# Mutating an antibody Fv against a DUF910 family protein

The target is a DUF910 family protein from Bacillaceae.

Target sequence: METIVDIRDLLKQYGSFIYTRDRGMDLQLMQKEIKDLYQYGMISSQMYQSALLILKQEKAKLGNGGF

Starting Fv, numbered sequentially along each chain: VH: QVQLQESGPGLVKPSETLSLTCTVSGGSISSGNYLWGWIRQPPGKGLEWIGSIHYLRFTKYNPSLKSRVTISVDTSKNQFSLKMNSMTAADTAVYYCARIKVINPADPGGDNILYFDYWGQGTLVTVSS VL: QSALTQPPSVSGAPGQRVAISCTGSSANIGDIAHIHWYQQLPRTAPKLLIYGNDERPSGVPDRFSGSQSGTSASLVITGLQPEDEADYFCQSTDSITMNFVFGTGTKVTVL

Predicted starting complex, target first:
Amino acid sequence: METIVDIRDLLKQYGSFIYTRDRGMDLQLMQKEIKDLYQYGMISSQMYQSALLILKQEKAKLGNGGF
Amino acid sequence: QVQLQESGPGLVKPSETLSLTCTVSGGSISSGNYLWGWIRQPPGKGLEWIGSIHYLRFTKYNPSLKSRVTISVDTSKNQFSLKMNSMTAADTAVYYCARIKVINPADPGGDNILYFDYWGQGTLVTVSS
Amino acid sequence: QSALTQPPSVSGAPGQRVAISCTGSSANIGDIAHIHWYQQLPRTAPKLLIYGNDERPSGVPDRFSGSQSGTSASLVITGLQPEDEADYFCQSTDSITMNFVFGTGTKVTVL
Repeated sequence: METIVDIRDLLKQYGSFIYTRDRGMDLQLMQKEIKDLYQYGMISSQMYQSALLILKQEKAKLGNGGF
Repeated sequence: QVQLQESGPGLVKPSETLSLTCTVSGGSISSGNYLWGWIRQPPGKGLEWIGSIHYLRFTKYNPSLKSRVTISVDTSKNQFSLKMNSMTAADTAVYYCARIKVINPADPGGDNILYFDYWGQGTLVTVSS
Repeated sequence: QSALTQPPSVSGAPGQRVAISCTGSSANIGDIAHIHWYQQLPRTAPKLLIYGNDERPSGVPDRFSGSQSGTSASLVITGLQPEDEADYFCQSTDSITMNFVFGTGTKVTVL
């Protein structure tokens, strides 16, 4: 688990496809779906924490991205 | 009290698709912190987990079976189902459905605890020409 | 493939103590994973016997007890009764994959 593409691939594996054309909204929805997968025992705590770190970094790019 | 009951054909021809349904009564498939699973047991042998589903349709499959298994849920009928393609004689087994209890840890960095708290009676599926 | 190994059989006379081991890896047993036990009476479905290593559901006699240490878990039956003659399976959830793993099963024979 290293990139946002890995998170999208993980979500697809569990039948979740998130694409709203708004990257900020996509990141929020991905975080909710990843939290649900962890809470329902589908993914490990290590996988969950790795995904949260990647999502935090991607959210920071939006806030600090120079728009 | 929750009860689970398997239904479907007891005889399947080689290469055909098995289709089983589990009917849940005495509780809602969409309530509580549960998953719904399929497990099989070849005659005289051990238990093998096939896959599980959440009522929001998240699924997980045994990697050895994943290529030919689909599990689905119908919340309006309080049912979940198993389809297994390309059946062979090695797939002859008693097939069980079960409820899986999920216990979330108090510490969010900890592991969830998952176990099978209620089982159906099982249905024998024989694969024969 | 199973990652949890159990002895194929154990036996005891009525009133005796028997123990069933369940051994595996740190991913399947250990600080992170919890072991659950199922009793399968002849020609019936498995029934939850012990969960979370040592917890008994309502209706399970206290002569059944579970424990876990390191990569091993144990189910102990004290005061063995004829109706305890069954197959017993341990089960865990792999802490890396979250896949379910059942033990190989143990037949308990009451002499």

All structures and binding outcomes here are computational predictions, and none comes from an assay.

## 1. Heavy-chain p.Val102Gly and p.Asp107Leu

The predicted effect of this pair, judged against the starting Fv, is a large reduction in binding. In CDR-H3, Val102 rests against target Tyr40, while Asp107 only grazes target Tyr38. The mutant cannot be placed reliably on the target. Glycine may cost both hydrophobic contact and loop rigidity, but the two mutations cannot be separated.

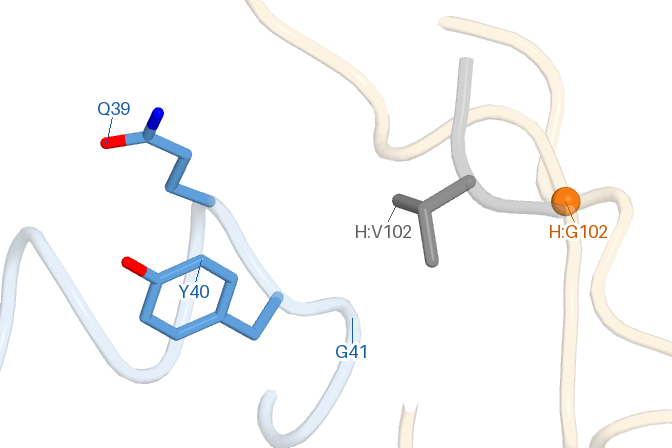
Heavy-chain p.Val102Gly, with the old side chain in gray, the new residue in orange and target Gln39, Tyr40 and Gly41 in blue. The close-ups each come from a single predicted structure, whose polar contacts are dashed; some don't hold up in repeat predictions, and the text doesn't count them.

## 2. Heavy-chain p.Phe58Asn and p.Lys60Glu

Computed binding for this CDR-H2 pair is far weaker. Phe58 originally lies against target Glu33, Asp36, Leu37 and Tyr40, and Lys60 hydrogen-bonds to target Tyr14 and the Met42 backbone. No dependable bound structure emerges. Shrinking a hydrophobic side chain while reversing a nearby charge may be too much for this partly acidic patch.

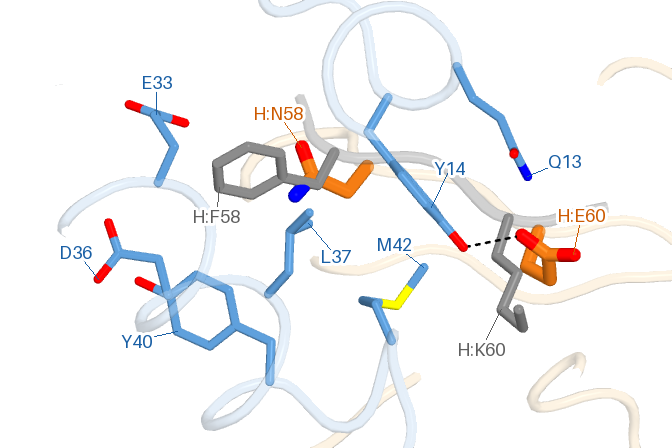
Heavy-chain p.Phe58Asn and p.Lys60Glu with target Tyr14, Glu33, Asp36, Leu37, Tyr40 and Met42.

## 3. Heavy-chain p.Asn112Tyr

The modelled interface after p.Asn112Tyr is much less stable. This CDR-H3 residue keeps its hydrogen bond to the target Tyr38 backbone and its Gly41 contact, and adds packing against Tyr38. However, heavy-chain Gly110 and Asp111 lose their hydrogen bonds to the target, and heavy-chain Leu35 leaves target Met42. The ring probably fits only by displacing its neighbors.

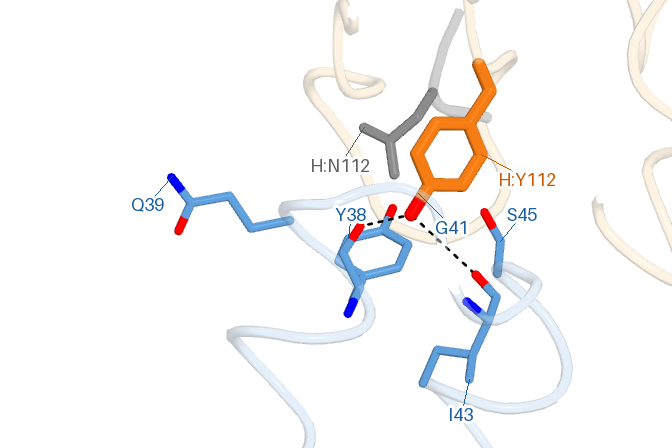
Heavy-chain p.Asn112Tyr with target Tyr38, Gly41 and Ser45.

## 4. Heavy-chain p.Leu56Arg and p.Asp111Asn

Compared with the parent sequence, this mutant is predicted to bind better. In CDR-H2, Arg56 keeps leucine's contact with target Tyr40 and adds salt bridges to Glu33 and Asp36, despite approaching the target's positive Lys32. In CDR-H3, Asp111 hydrogen-bonds to target Ser45, whereas Asn111 bonds to that residue's backbone and touches Ser44. Both mutations make the binder more positive, which may suit the acidic helix, though neither is tested alone. Both enter the parent sequence.

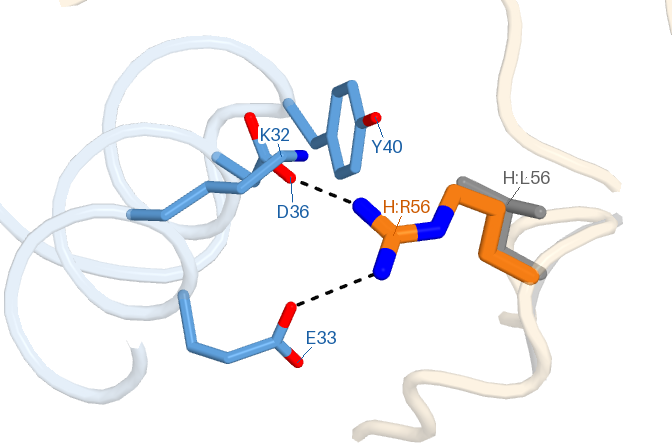
Heavy-chain p.Leu56Arg with target Lys32, Glu33, Asp36 and Tyr40.

## 5. Heavy-chain p.Lys60Glu

Alone, p.Lys60Glu comes out neutral for predicted binding. Glutamate still hydrogen-bonds to target Tyr14 and touches Met42, but lacks lysine's bond to the Met42 backbone. This shifts suspicion in mutant 2 toward p.Phe58Asn or the combination, although the parent sequence has since changed. Lys60 stays.

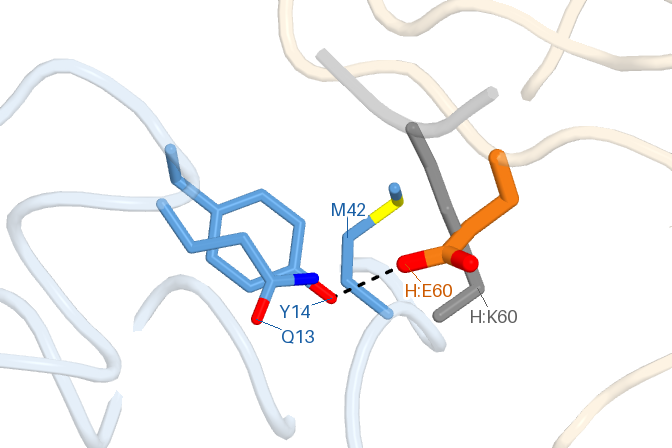
Heavy-chain p.Lys60Glu with target Gln13, Tyr14 and Met42.

## 6. Heavy-chain p.Gly109Leu and light-chain p.Met98His

The expected effect of these mutations is a reduction in binding. Leu109 in CDR-H3 keeps glycine's backbone hydrogen bond to target Ser45 and reaches Gln49. In CDR-L3, Met98 lies along target Gly41 through Ser44; histidine gains a bond to the Gly41 backbone but loses Met42. Poorer hydrophobic packing or strain from replacing a loop glycine could be responsible.

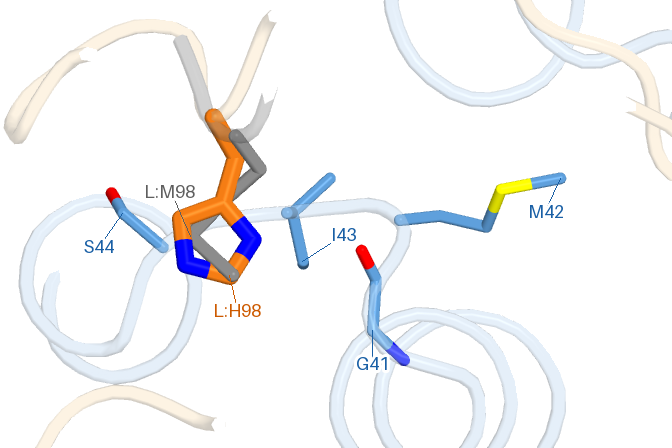
Light-chain p.Met98His with target Gly41, Met42, Ile43 and Ser44.

## 7. Light-chain p.Ser95Asn

Computed binding with p.Ser95Asn is essentially unaltered. Serine and asparagine both merely brush target Ser44 from CDR-L3, so the amide has little to work with. Light-chain Met98 loses contact with target Gly41 at no evident cost. The mutation is not kept.

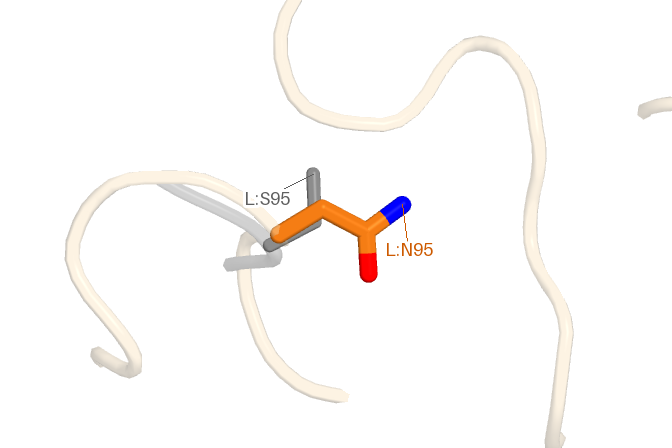
Light-chain p.Ser95Asn, with no target residue near enough to draw.

## 8. Heavy-chain p.Gly110Tyr

The interface after p.Gly110Tyr is predicted to be more stable. Tyrosine keeps glycine's backbone hydrogen bond to target Tyr38, and its ring adds no steady target contact. Nearby in CDR-H3, Pro108 gains packing against target Tyr38 and backbone hydrogen bonds to Ser45 and Gln49, while a few packing contacts lapse elsewhere. Replacing flexible glycine may favor a loop shape that presents its backbone better. Tyr110 joins the parent sequence.

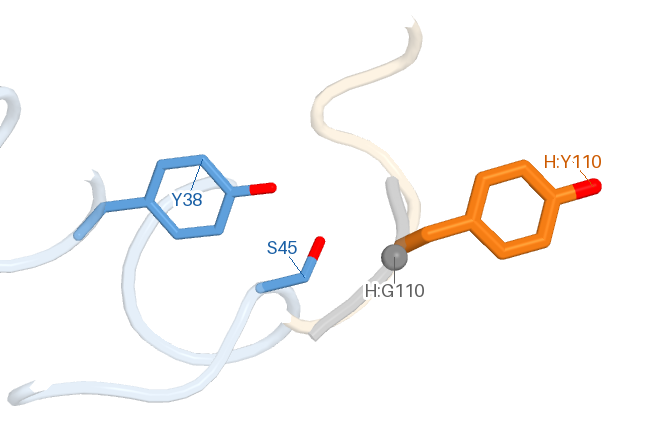
Heavy-chain p.Gly110Tyr with target Tyr38 and Ser45.

## 9. Light-chain p.Ser95Asp

Against the new parent sequence, this mutant's predicted binding is about equivalent. Aspartate, like serine, hardly reaches target Ser44, and its charge finds no partner. Serine stays.

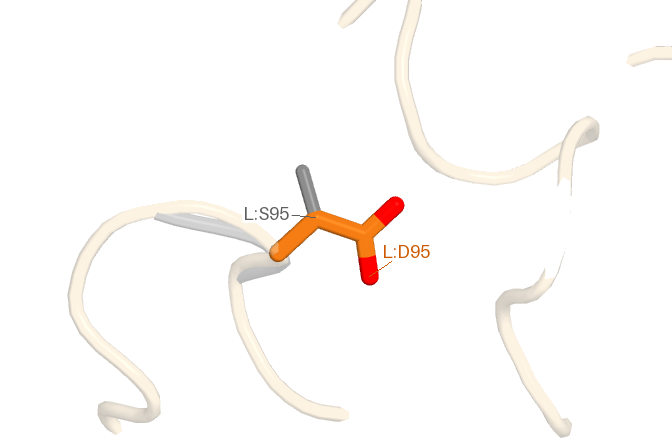
Light-chain p.Ser95Asp, with the target too distant to draw.

## 10. Heavy-chain p.Asn33Asp

The prediction for p.Asn33Asp is neutral for binding. Asn33 in CDR-H1 hydrogen-bonds to the target Gln39 backbone, whereas aspartate, lacking the amide donor, makes no lasting contact. That bond appears dispensable, or is offset by light-chain Met98 regaining target Gly41. Asparagine is retained.

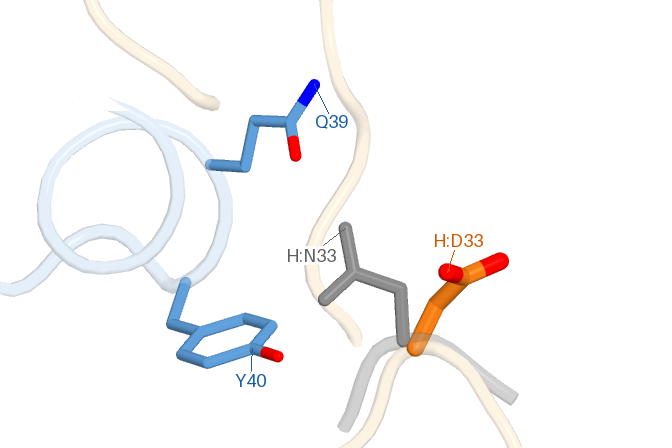
Heavy-chain p.Asn33Asp with target Gln39 and Tyr40.

## 11. Heavy-chain p.Leu35Gly

The modelled effect of p.Leu35Gly on binding is neutral. This CDR-H1 position loses its contact with target Met42, but heavy-chain His54 trades packing against target Tyr40 for a Met42 contact and a bond to the Tyr40 backbone, possibly compensating. Heavy-chain Arg56 also loses both salt bridges, which cautions against crediting them alone for mutant 4. Leucine stays.

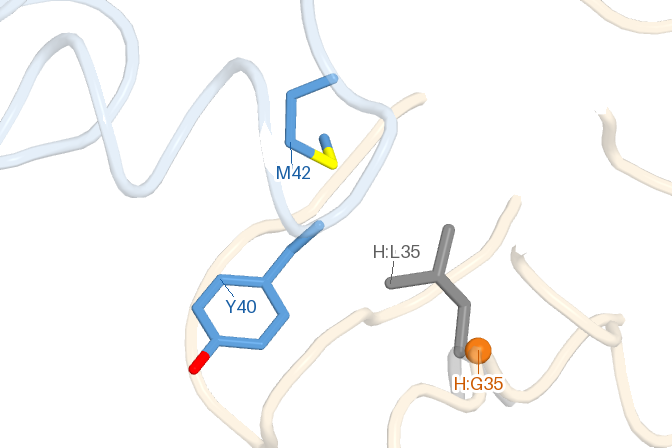
Heavy-chain p.Leu35Gly with target Tyr40 and Met42.

## 12. Heavy-chain p.Asn112Ser and light-chain p.Ser95Lys

Computed binding for this pair is about unchanged. Heavy-chain Ser112 preserves the hydrogen bond to the target Tyr38 backbone while giving up asparagine's packing there, so a small polar residue seems sufficient. Light-chain Lys95, like serine, only skims target Ser44. Neither is carried forward.

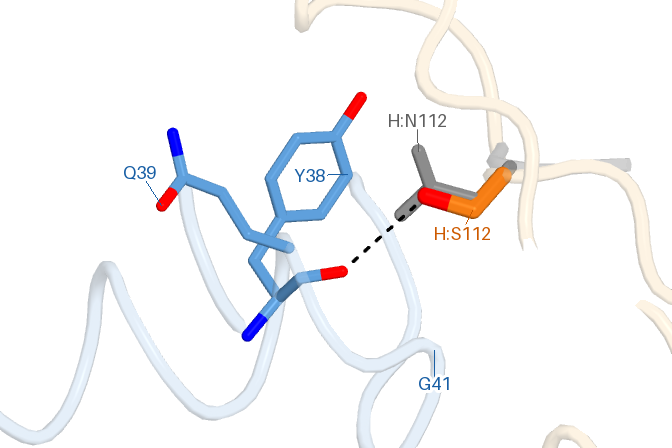
Heavy-chain p.Asn112Ser with target Tyr38, Gln39 and Gly41.

## 13. Heavy-chain p.Phe58Tyr

The predicted interface after p.Phe58Tyr is about as stable as before. Phe58 now sits against target Tyr14, Leu37 and Tyr40. Tyrosine retains these and adds a hydrogen bond to target Glu33, which may only repay the cost of removing water from the two groups. The parent sequence is unchanged.

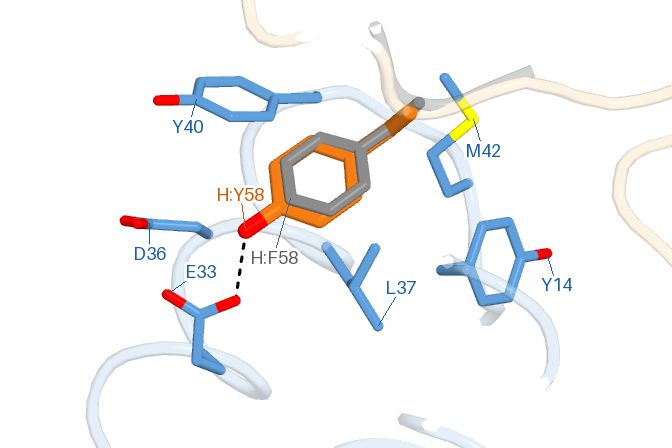
Heavy-chain p.Phe58Tyr with target Tyr14, Glu33, Leu37 and Tyr40.

## 14. Heavy-chain p.Phe58Gln

Set against the parent sequence, this mutant is expected to bind similarly. Glutamine keeps target Leu37 and Tyr40 and exchanges Tyr14 for Met42, while heavy-chain Lys60 picks up target Tyr14. An aromatic ring appears unnecessary in this background, though phenylalanine stays.

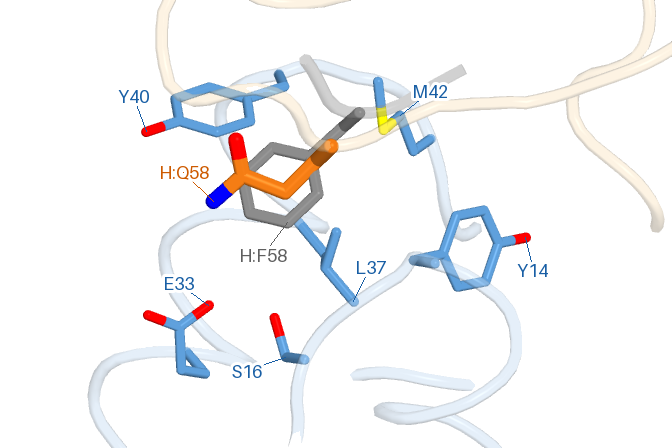
Heavy-chain p.Phe58Gln with target Tyr14, Leu37, Tyr40 and Met42.

## 15. Heavy-chain p.Phe58Leu

For predicted binding, p.Phe58Leu registers as neutral. Leucine gives up target Tyr14 but covers Ser16, Leu37, Tyr40 and Met42, and heavy-chain Thr59 gains a backbone-to-backbone hydrogen bond with target Tyr14. Aliphatic packing seems to serve about as well as the ring. It is not adopted.

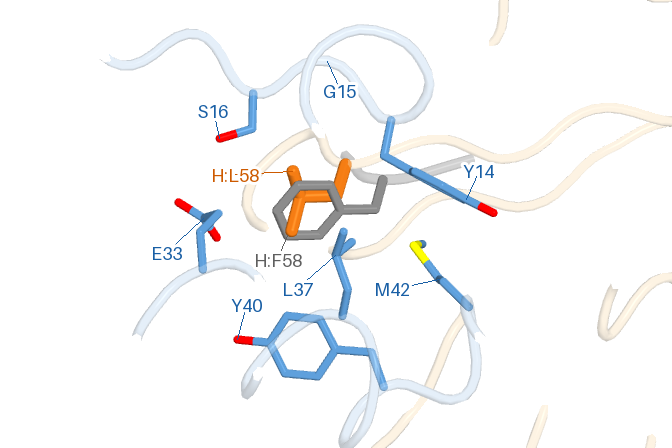
Heavy-chain p.Phe58Leu with target Tyr14, Ser16, Leu37, Tyr40 and Met42.

## 16. Heavy-chain p.Phe58Arg

The computed effect of p.Phe58Arg on binding is neutral. Arginine leaves target Tyr14, lies along Leu37, Tyr40 and Met42, and forms a salt bridge with Glu33. Meanwhile heavy-chain Arg56 loses its bridges, suggesting that the two arginines compete for one acidic patch. Phe58 remains.

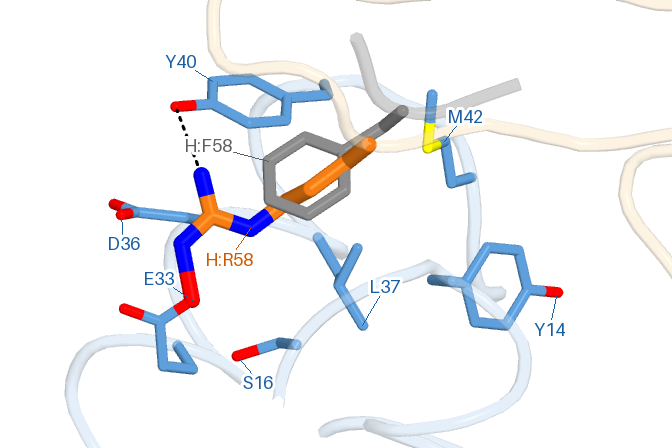
Heavy-chain p.Phe58Arg with target Glu33, Asp36, Leu37, Tyr40 and Met42.

## 17. Heavy-chain p.Thr59Met and p.Asn112Phe

Computed binding for this pair is much weaker. Position 59 in CDR-H2 scarcely meets the target as either residue. Phe112 still touches target Tyr38 but loses the hydrogen bond to its backbone, and heavy-chain Pro108 loses its bonds to target Ser45 and Gln49. The resemblance to mutant 3 suggests that bulk at 112 distorts CDR-H3, although a contribution from p.Thr59Met cannot be excluded.

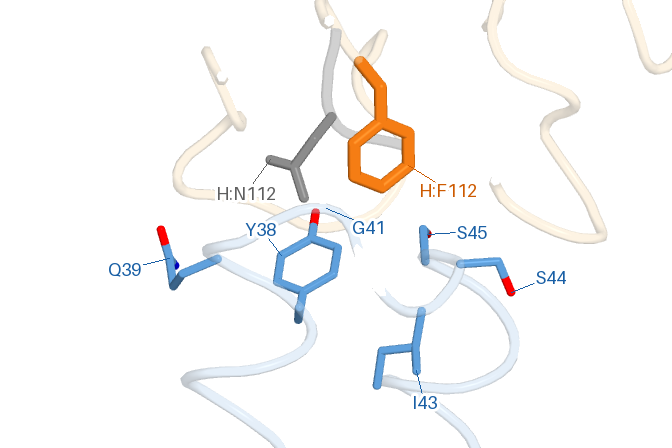
Heavy-chain p.Asn112Phe with target Tyr38, Gly41 and Ser45.

## What the predictions favor

The best design carries heavy-chain p.Leu56Arg, p.Gly110Tyr and p.Asp111Asn. Its interface is modelled with confidence, and it is predicted to bind far better than the starting Fv.

Final Fv: VH: QVQLQESGPGLVKPSETLSLTCTVSGGSISSGNYLWGWIRQPPGKGLEWIGSIHYRRFTKYNPSLKSRVTISVDTSKNQFSLKMNSMTAADTAVYYCARIKVINPADPGYNNILYFDYWGQGTLVTVSS VL: QSALTQPPSVSGAPGQRVAISCTGSSANIGDIAHIHWYQQLPRTAPKLLIYGNDERPSGVPDRFSGSQSGTSASLVITGLQPEDEADYFCQSTDSITMNFVFGTGTKVTVL

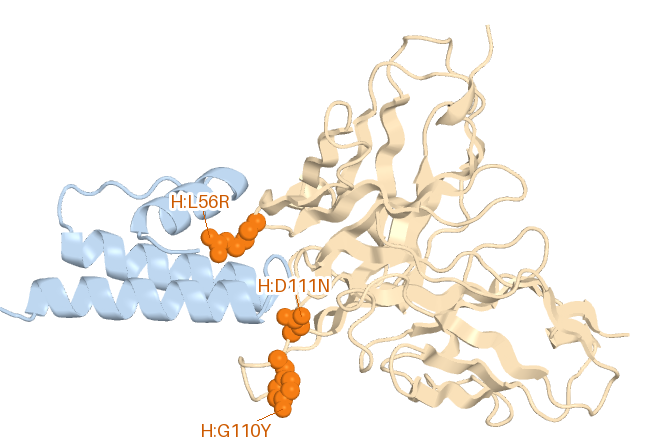
The final complex, with the target in pale blue, the binder in pale orange and the mutated side chains as orange spheres.

The predictions favor a CDR-H3 whose backbone, at heavy-chain 108 to 110, hydrogen-bonds to target Tyr38, Ser45 and Gln49. Tyrosine is preferred to glycine at heavy-chain 110, apparently for loop shape. Heavy-chain 112 suits a small polar residue, asparagine or serine, that bonds to the target Tyr38 backbone.

They also favor covering target Leu37, Tyr40 and Met42. Heavy-chain 58 accepts phenylalanine, tyrosine, glutamine, leucine or arginine, all of which reach target Leu37 and Tyr40. Hydrophobic heavy-chain Val102 and light-chain Met98 are worth keeping, and heavy-chain Arg56, facing target Glu33 and Asp36, is favored together with heavy-chain Asn111, though this evidence all comes from double mutants. Light-chain 95 and heavy-chain 33, 35 and 60 tolerate the single mutations tried without predicted gain.

The clearest thing to avoid is an aromatic ring at heavy-chain 112. Heavy-chain Gly102, Asn58 and Leu109 and light-chain His98 are also suspect, but each is disfavored only alongside another mutation.